Scientist: The target is a HAD hydrolase-like protein from Candidatus Avoscillospira.

Target sequence: MLRYPCLVLDHDDTTVDSTRAVNYPQFCEAMARFRPQMEISEAQFFRYCFDPGFYGMCEQVLRYTPEEMEAHVAMWKEYHKTHHPQFFPGIPEILRRQRAEGGRYCVVSHSEADVILAAYDRAGVPRPDLVLGAEQPPEHRKPAPWPLQEIMRRFSLEAKDLLMVDDMPHGGVMARAVGVDFACAGWYGMLPDIEENMRRQCDFFFSTVEAFARFLFGDENAIAE

Starting minibinder: MKKEEILKNLKNPEIRKRFEELFKKAIEKGLSEEEIKKVYDDFGEFPGQLDLFLAQLEIEINK

Predicted complex (target, then binder):
Amino acid sequence: MLRYPCLVLDHDDTTVDSTRAVNYPQFCEAMARFRPQMEISEAQFFRYCFDPGFYGMCEQVLRYTPEEMEAHVAMWKEYHKTHHPQFFPGIPEILRRQRAEGGRYCVVSHSEADVILAAYDRAGVPRPDLVLGAEQPPEHRKPAPWPLQEIMRRFSLEAKDLLMVDDMPHGGVMARAVGVDFACAGWYGMLPDIEENMRRQCDFFFSTVEAFARFLFGDENAIAE
Amino acid sequence: MKKEEILKNLKNPEIRKRFEELFKKAIEKGLSEEEIKKVYDDFGEFPGQLDLFLAQLEIEINK
Repeated sequence: MLRYPCLVLDHDDTTVDSTRAVNYPQFCEAMARFRPQMEISEAQFFRYCFDPGFYGMCEQVLRYTPEEMEAHVAMWKEYHKTHHPQFFPGIPEILRRQRAEGGRYCVVSHSEADVILAAYDRAGVPRPDLVLGAEQPPEHRKPAPWPLQEIMRRFSLEAKDLLMVDDMPHGGVMARAVGVDFACAGWYGMLPDIEENMRRQCDFFFSTVEAFARFLFGDENAIAE
Repeated sequence: MKKEEILKNLKNPEIRKRFEELFKKAIEKGLSEEEIKKVYDDFGEFPGQLDLFLAQLEIEINK
């Protein structure tokens, strides 16, 4: 009945709208303080977050001193105490339907497990069956295959039962290592060149949550409501 | 030479050294230079993802 008995989900920019809704607005506040003469558009920010990543951007593009880096991180931490990303529209409905039809969902993320669980609780979405986050030792984090191996072992599942869902290539490398299908979450507003790259790396690509729901559940769409 | 095309873009000495090791193993396993280049092309467009290229190449070697 279910296309995949177990969904394995990234968190940031896959289930919750982290970059556009929280990280970019916070970044704009920091730029007003540290680099008021620079203007980095939302599109440029997404690109830098993809490559070379936030810390790489700060070092290579913003040319932060260590002191500026520390100050920005402090601003970021303070901002996140009161600004939390919301689930993308339609994702809660997918997760509720997955569970209601007897399936599972787990989270594998570079975010801390307690932050992830709080986001599920805040949104009223049932907690994942397992969350493997940044608290795990480095060898147990994507792109290492261990998170998928642990999920399969704990729930007595085979690779064909899992779908890895992620907006970044780390999930793809992890999934390929153990023969798990990789669905790329392209609904956060993925830039065309990044999308072209990600389409070469994934088994399935979805530009919208609606398309993802149709894929998982057939013609019926949990978010068509 | 696909190897040399890739090497030109690997500026970090540690990444270059690891690539040379993995390239040798890949050839020994029977991967073609074209197959190795295809793996590189998925990641090499974005220099910050060269560690993922190496991780993926190692996966292909161990298949």

Every structure and outcome here is a computer's prediction, with nothing measured at the bench.

The first round is D41E, where the binder's Asp41 only grazes the target's Arg200. What happens?

Colleague: It is predicted to be neutral, so the starting design remains the reference. Glu41 brushes the target's Asn197 and Arg200, probably too lightly to matter.

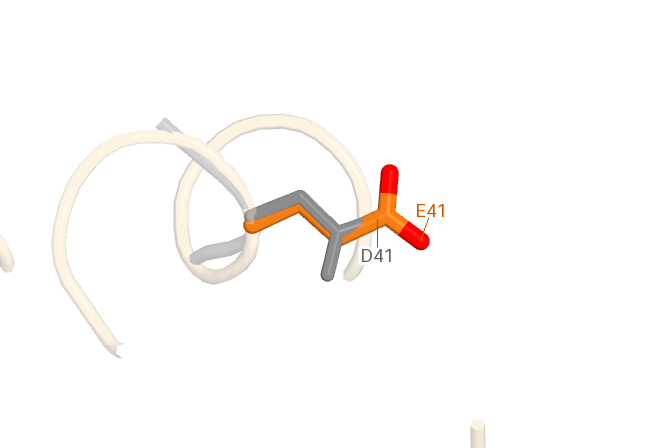
D41E, with the old side chain gray and the new one orange; target residues, blue in close-ups, are too distant to appear here. Each close-up shows one of several predicted models, with close polar atoms joined by dashes; some don't hold up in repeat predictions, and the text doesn't count them.

Scientist: What about F43W with P47G? The binder's Phe43 rests on the target's Val173 and Gln201, while Pro47 skims its Asp51.

Colleague: A large predicted loss, with no reliable placement of the binder. Tryptophan may be too bulky, or glycine may loosen the start of helix 4.

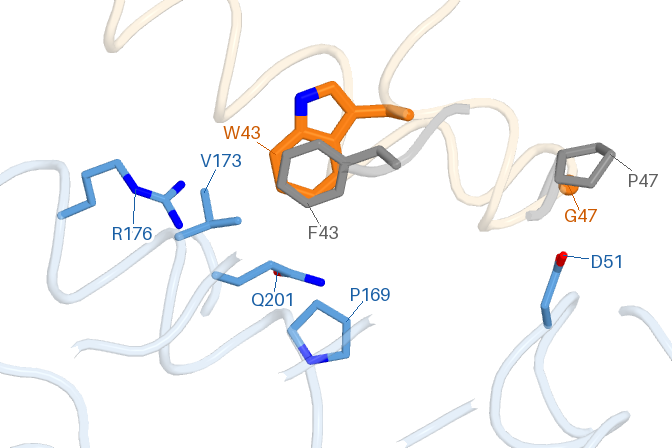
F43W and P47G, with target Asp51, Pro169, Val173, Arg176 and Gln201.

Scientist: Next, D42N with Q49L. The binder's Asp42 forms a salt bridge with target Arg200 and backbone hydrogen bonds to Asn197 and Gln201. Gln49 lies against target Phe50, hydrogen-bonding to its backbone.

Colleague: Predicted affinity increases greatly, and this becomes the reference. Asn42 gives up the salt bridge but keeps the backbone bonds, and Leu49 meets the target's Phe50 and Pro169. Leucine plausibly suits that nonpolar patch, though either substitution could be responsible.

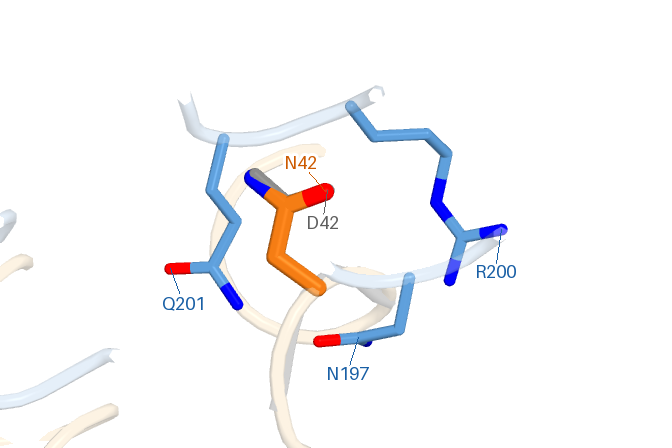
D42N, with target Asn197, Arg200 and Gln201.

Scientist: And F46H with A55N? The binder's loop residue Phe46 sits against the target's Phe50, Asp51 and Asn197; Ala55 hardly reaches its Val173.

Colleague: Predicted binding is much weaker, and no trustworthy pose emerges. Both substitutions put polar groups near nonpolar surface, which may be the cost.

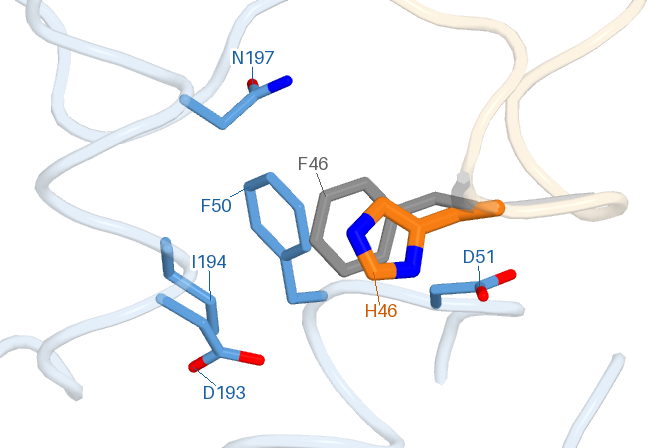
F46H laid onto the reference pose, with target Phe50, Asp51, Asp193, Ile194 and Asn197.

Scientist: How does F46I fare alone, at that same spot?

Colleague: It is predicted to be strongly deleterious. Ile46 touches the same three target residues, although the binder's Asn42 stops packing against target Gln201. The contacts explain little; perhaps a flat ring fits better than a branched chain.

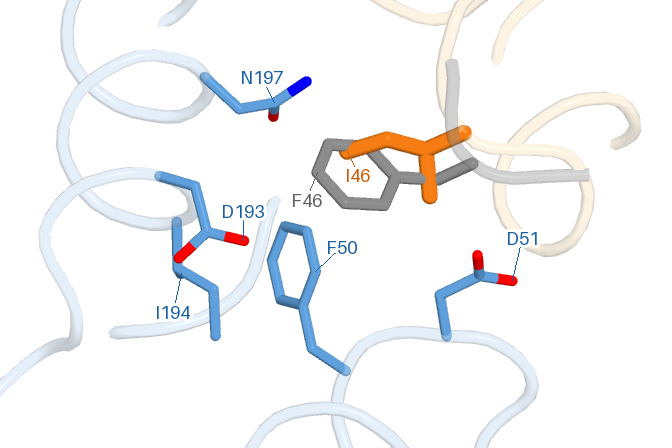
F46I, with target Phe50, Asp51, Asp193, Ile194 and Asn197.

Scientist: Then I59F, on helix 4, where the binder's Ile59 contacts the target's Val173 and Ala177?

Colleague: A predicted gain, giving a new reference. Phe59 keeps those neighbours and reaches the target's Pro143, Ala144 and Pro145. The wider nonpolar coverage seems to outweigh two lost hydrogen bonds, from binder Asn42 to target Gln201 and binder Gln56 to target Arg176.

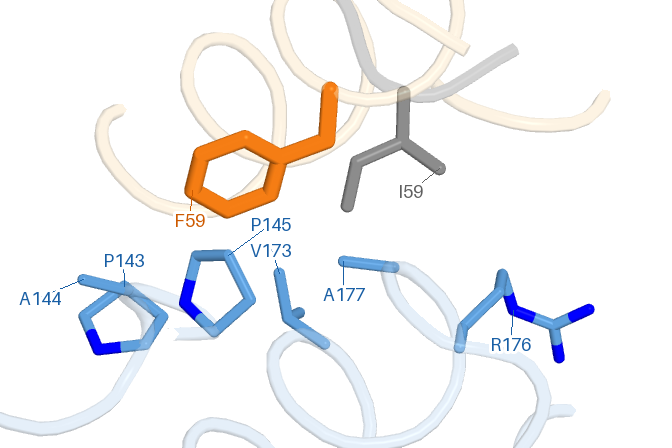
I59F, with target Pro143, Ala144, Pro145, Val173, Arg176 and Ala177.

Scientist: Suppose P47E comes with F59I, replacing the binder's proline beside target Asp51 and the ring on that nonpolar patch.

Colleague: Predicted affinity decreases. Both hydrogen bonds return, but Ile59 falls short of target Pro143 through Pro145, which likely explains the drop. Glu47 only skims the target's Asp51, and its share is unknown.

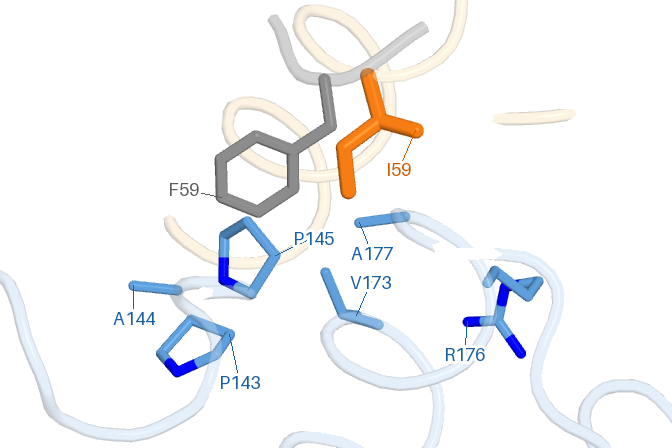
F59I, with target Pro143, Ala144, Pro145, Val173, Arg176 and Ala177.

Scientist: What of F46E with F59R, exchanging the binder's rings at target Phe50 and at the Pro143 patch?

Colleague: The predicted loss is large, and the binder's position becomes uncertain. Charged groups are presumably costly to bury at either site, but the two effects cannot be separated.

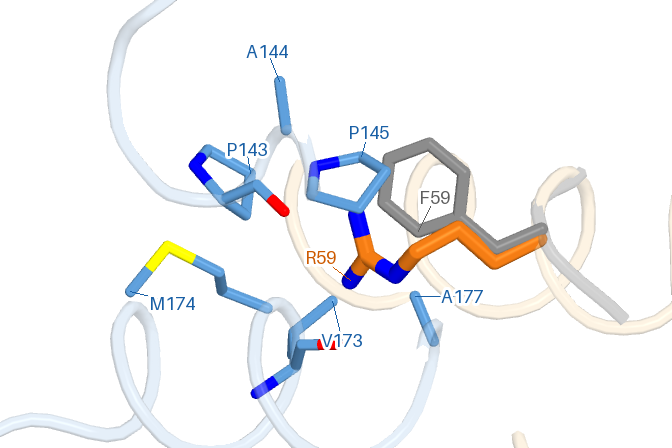
F59R laid onto the reference pose, with target Pro143, Ala144, Pro145, Val173, Met174 and Ala177.

Scientist: Now N42W with L52V. The binder's Asn42 touches target Gln201 and bonds through its backbone to Asn197. Leu52 nestles among the target's Pro143, Pro169, His170 and Val173.

Colleague: Predicted binding weakens sharply. Trp42 adds contact with target Arg176, and binder Gln56 regains its bond to that arginine, but Val52 loses both prolines. An underfilled hollow is a plausible cause, though tryptophan may contribute.

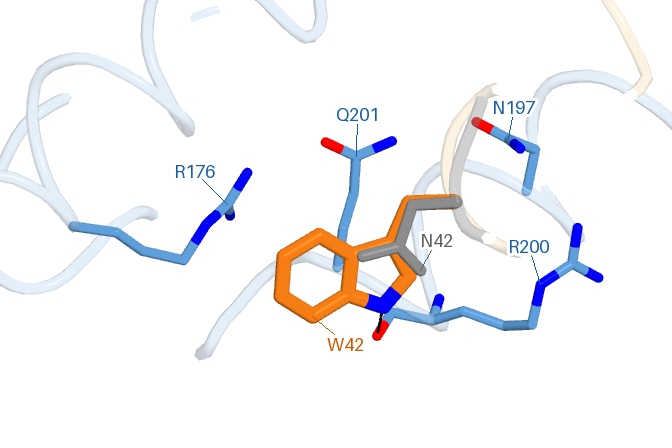
N42W, with target Arg176, Asn197, Arg200 and Gln201.

Scientist: And N42F with L49I, changing that asparagine and the binder's leucine on target Phe50 and Pro169?

Colleague: Predicted affinity is about unchanged, so the reference stays. Phe42 reaches target Arg176, to which binder Gln56 again bonds. Ile49 loses target Pro169, and binder Phe43 loses target Gln201. Both positions may be tolerant, or the effects may cancel.

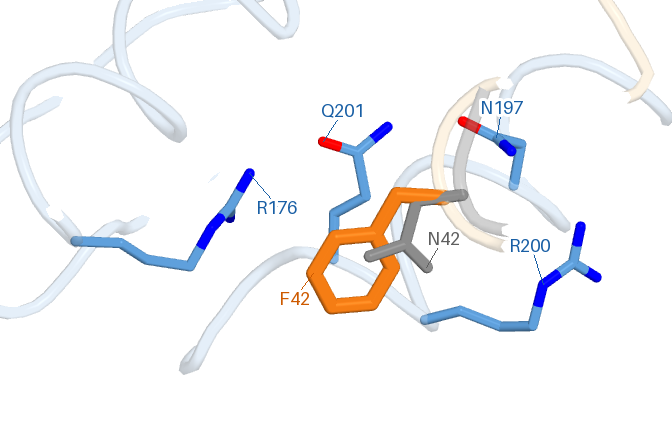
N42F, with target Arg176, Asn197, Arg200 and Gln201.

Scientist: What about E45P with K63Q? The binder's Glu45 makes a salt bridge with target Arg200. Lys63 hydrogen-bonds to the backbone of target Arg176 and leans on Ala177.

Colleague: The pair is predicted to be highly deleterious. Pro45 loses the bridge and merely grazes target Asp51; Gln63 keeps its hydrogen bond but leaves Ala177. I suspect the missing charge or a distorted loop, although neither substitution is isolated.

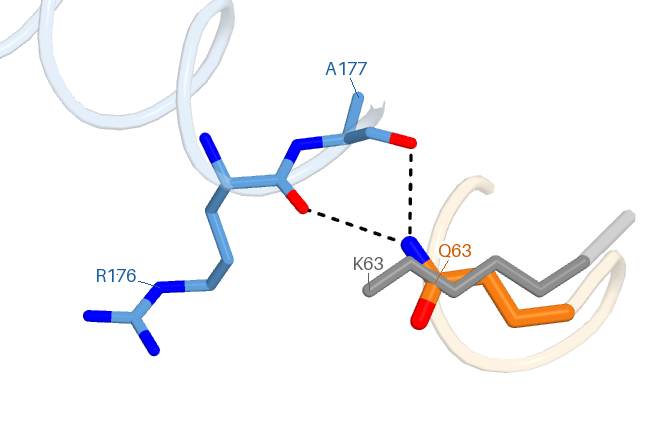
K63Q, with target Arg176 and Ala177.

Scientist: Then G48S, where the binder's glycine backbone hydrogen-bonds to target Asp51?

Colleague: That is predicted to be neutral and is not kept. Ser48 retains the bond, adds another to Asp51 and touches target Pro52. These may gain little over contact with water.

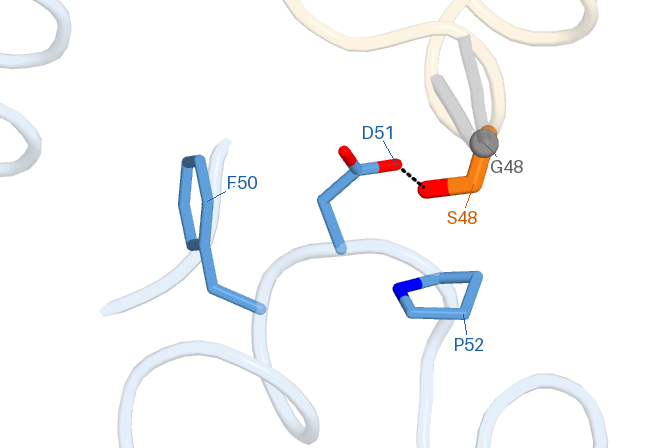
G48S, with target Phe50, Asp51 and Pro52.

Scientist: How about N42F with F46L, replacing the binder's asparagine by target Gln201 and its ring by target Phe50, Asp51 and Asn197?

Colleague: Predicted affinity falls steeply. Leu46 loses contact with Asn197, and Phe42 loses the backbone bond to it while lying against the target's Arg176, Arg200 and Gln201. Since N42F appeared in a neutral pair, F46L is the likelier cause.

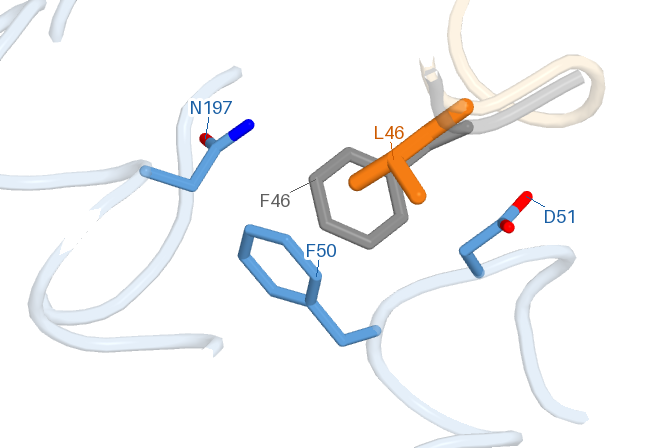
F46L, with target Phe50, Asp51 and Asn197.

Scientist: Next, N42K with Q56E. The binder's Asn42 still meets target Asn197 and Gln201, and Gln56 rests against target Arg176.

Colleague: Together they are predicted to be beneficial, and become the reference. Glu56 forms a salt bridge with Arg176 and touches target Val173. Lys42 makes backbone bonds to both Asn197 and Gln201, but brings its positive charge near Arg176. The bridge may outweigh that repulsion, though the credit cannot be divided.

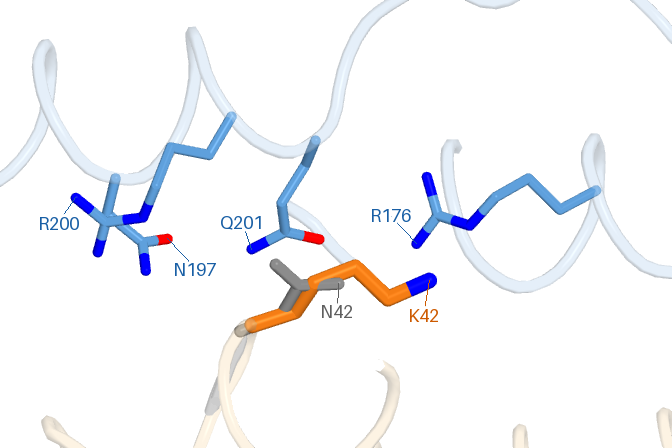
N42K, with target Arg176, Asn197, Arg200 and Gln201.

Scientist: And G48Y, at the binder's glycine bonded to target Asp51?

Colleague: Predicted binding is weaker. Tyr48 keeps the backbone bond and spreads over the target's Asp51, Pro52 and Gly53, so lost contacts are not the explanation. With serine tolerated, the ring may simply be too large.

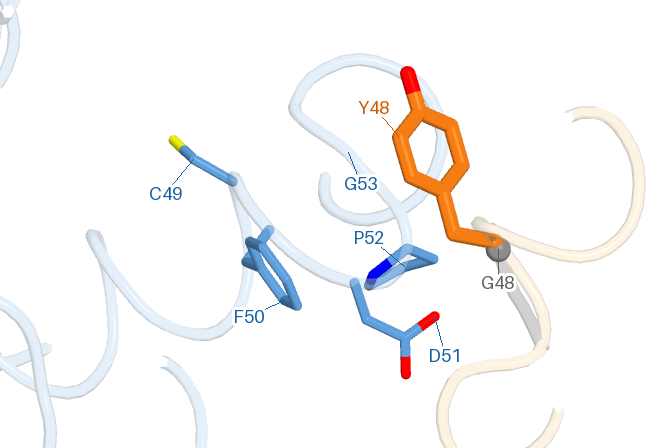
G48Y, with target Cys49, Phe50, Asp51, Pro52 and Gly53.

Scientist: Which design is best overall?

Colleague: The one carrying D42K, Q49L, Q56E and I59F, with a confidently modelled interface and far stronger predicted binding than the start.

Its sequence: MKKEEILKNLKNPEIRKRFEELFKKAIEKGLSEEEIKKVYDKFGEFPGLLDLFLAELEFEINK

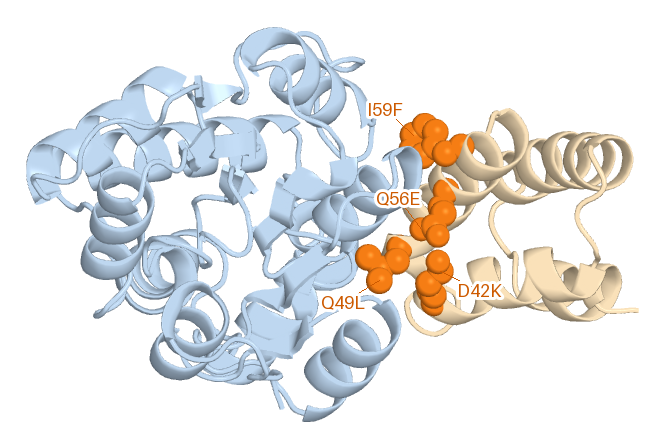
The final complex, target pale blue and binder pale orange, with side chains that differ from the start as orange spheres.

Scientist: So what does this target want from a binder?

Colleague: The predictions favor well-fitted nonpolar side chains, most clearly Phe46 against the target's Phe50 and Phe59 across its Pro143 to Pro145 stretch. Less certainly, since their substitutions came in pairs, they favor the binder's Phe43, Leu49 and Leu52 around target Phe50, Pro169 and Val173, and the acidic Glu45 and Glu56 facing target Arg200 and Arg176. Binder position 42 accepts varied side chains, with its backbone bonded to target Asn197, while position 48 should stay small. Avoid replacing either ring at 46 or 59 with an aliphatic or charged group, and be wary of shortening Leu52 or putting proline at 45.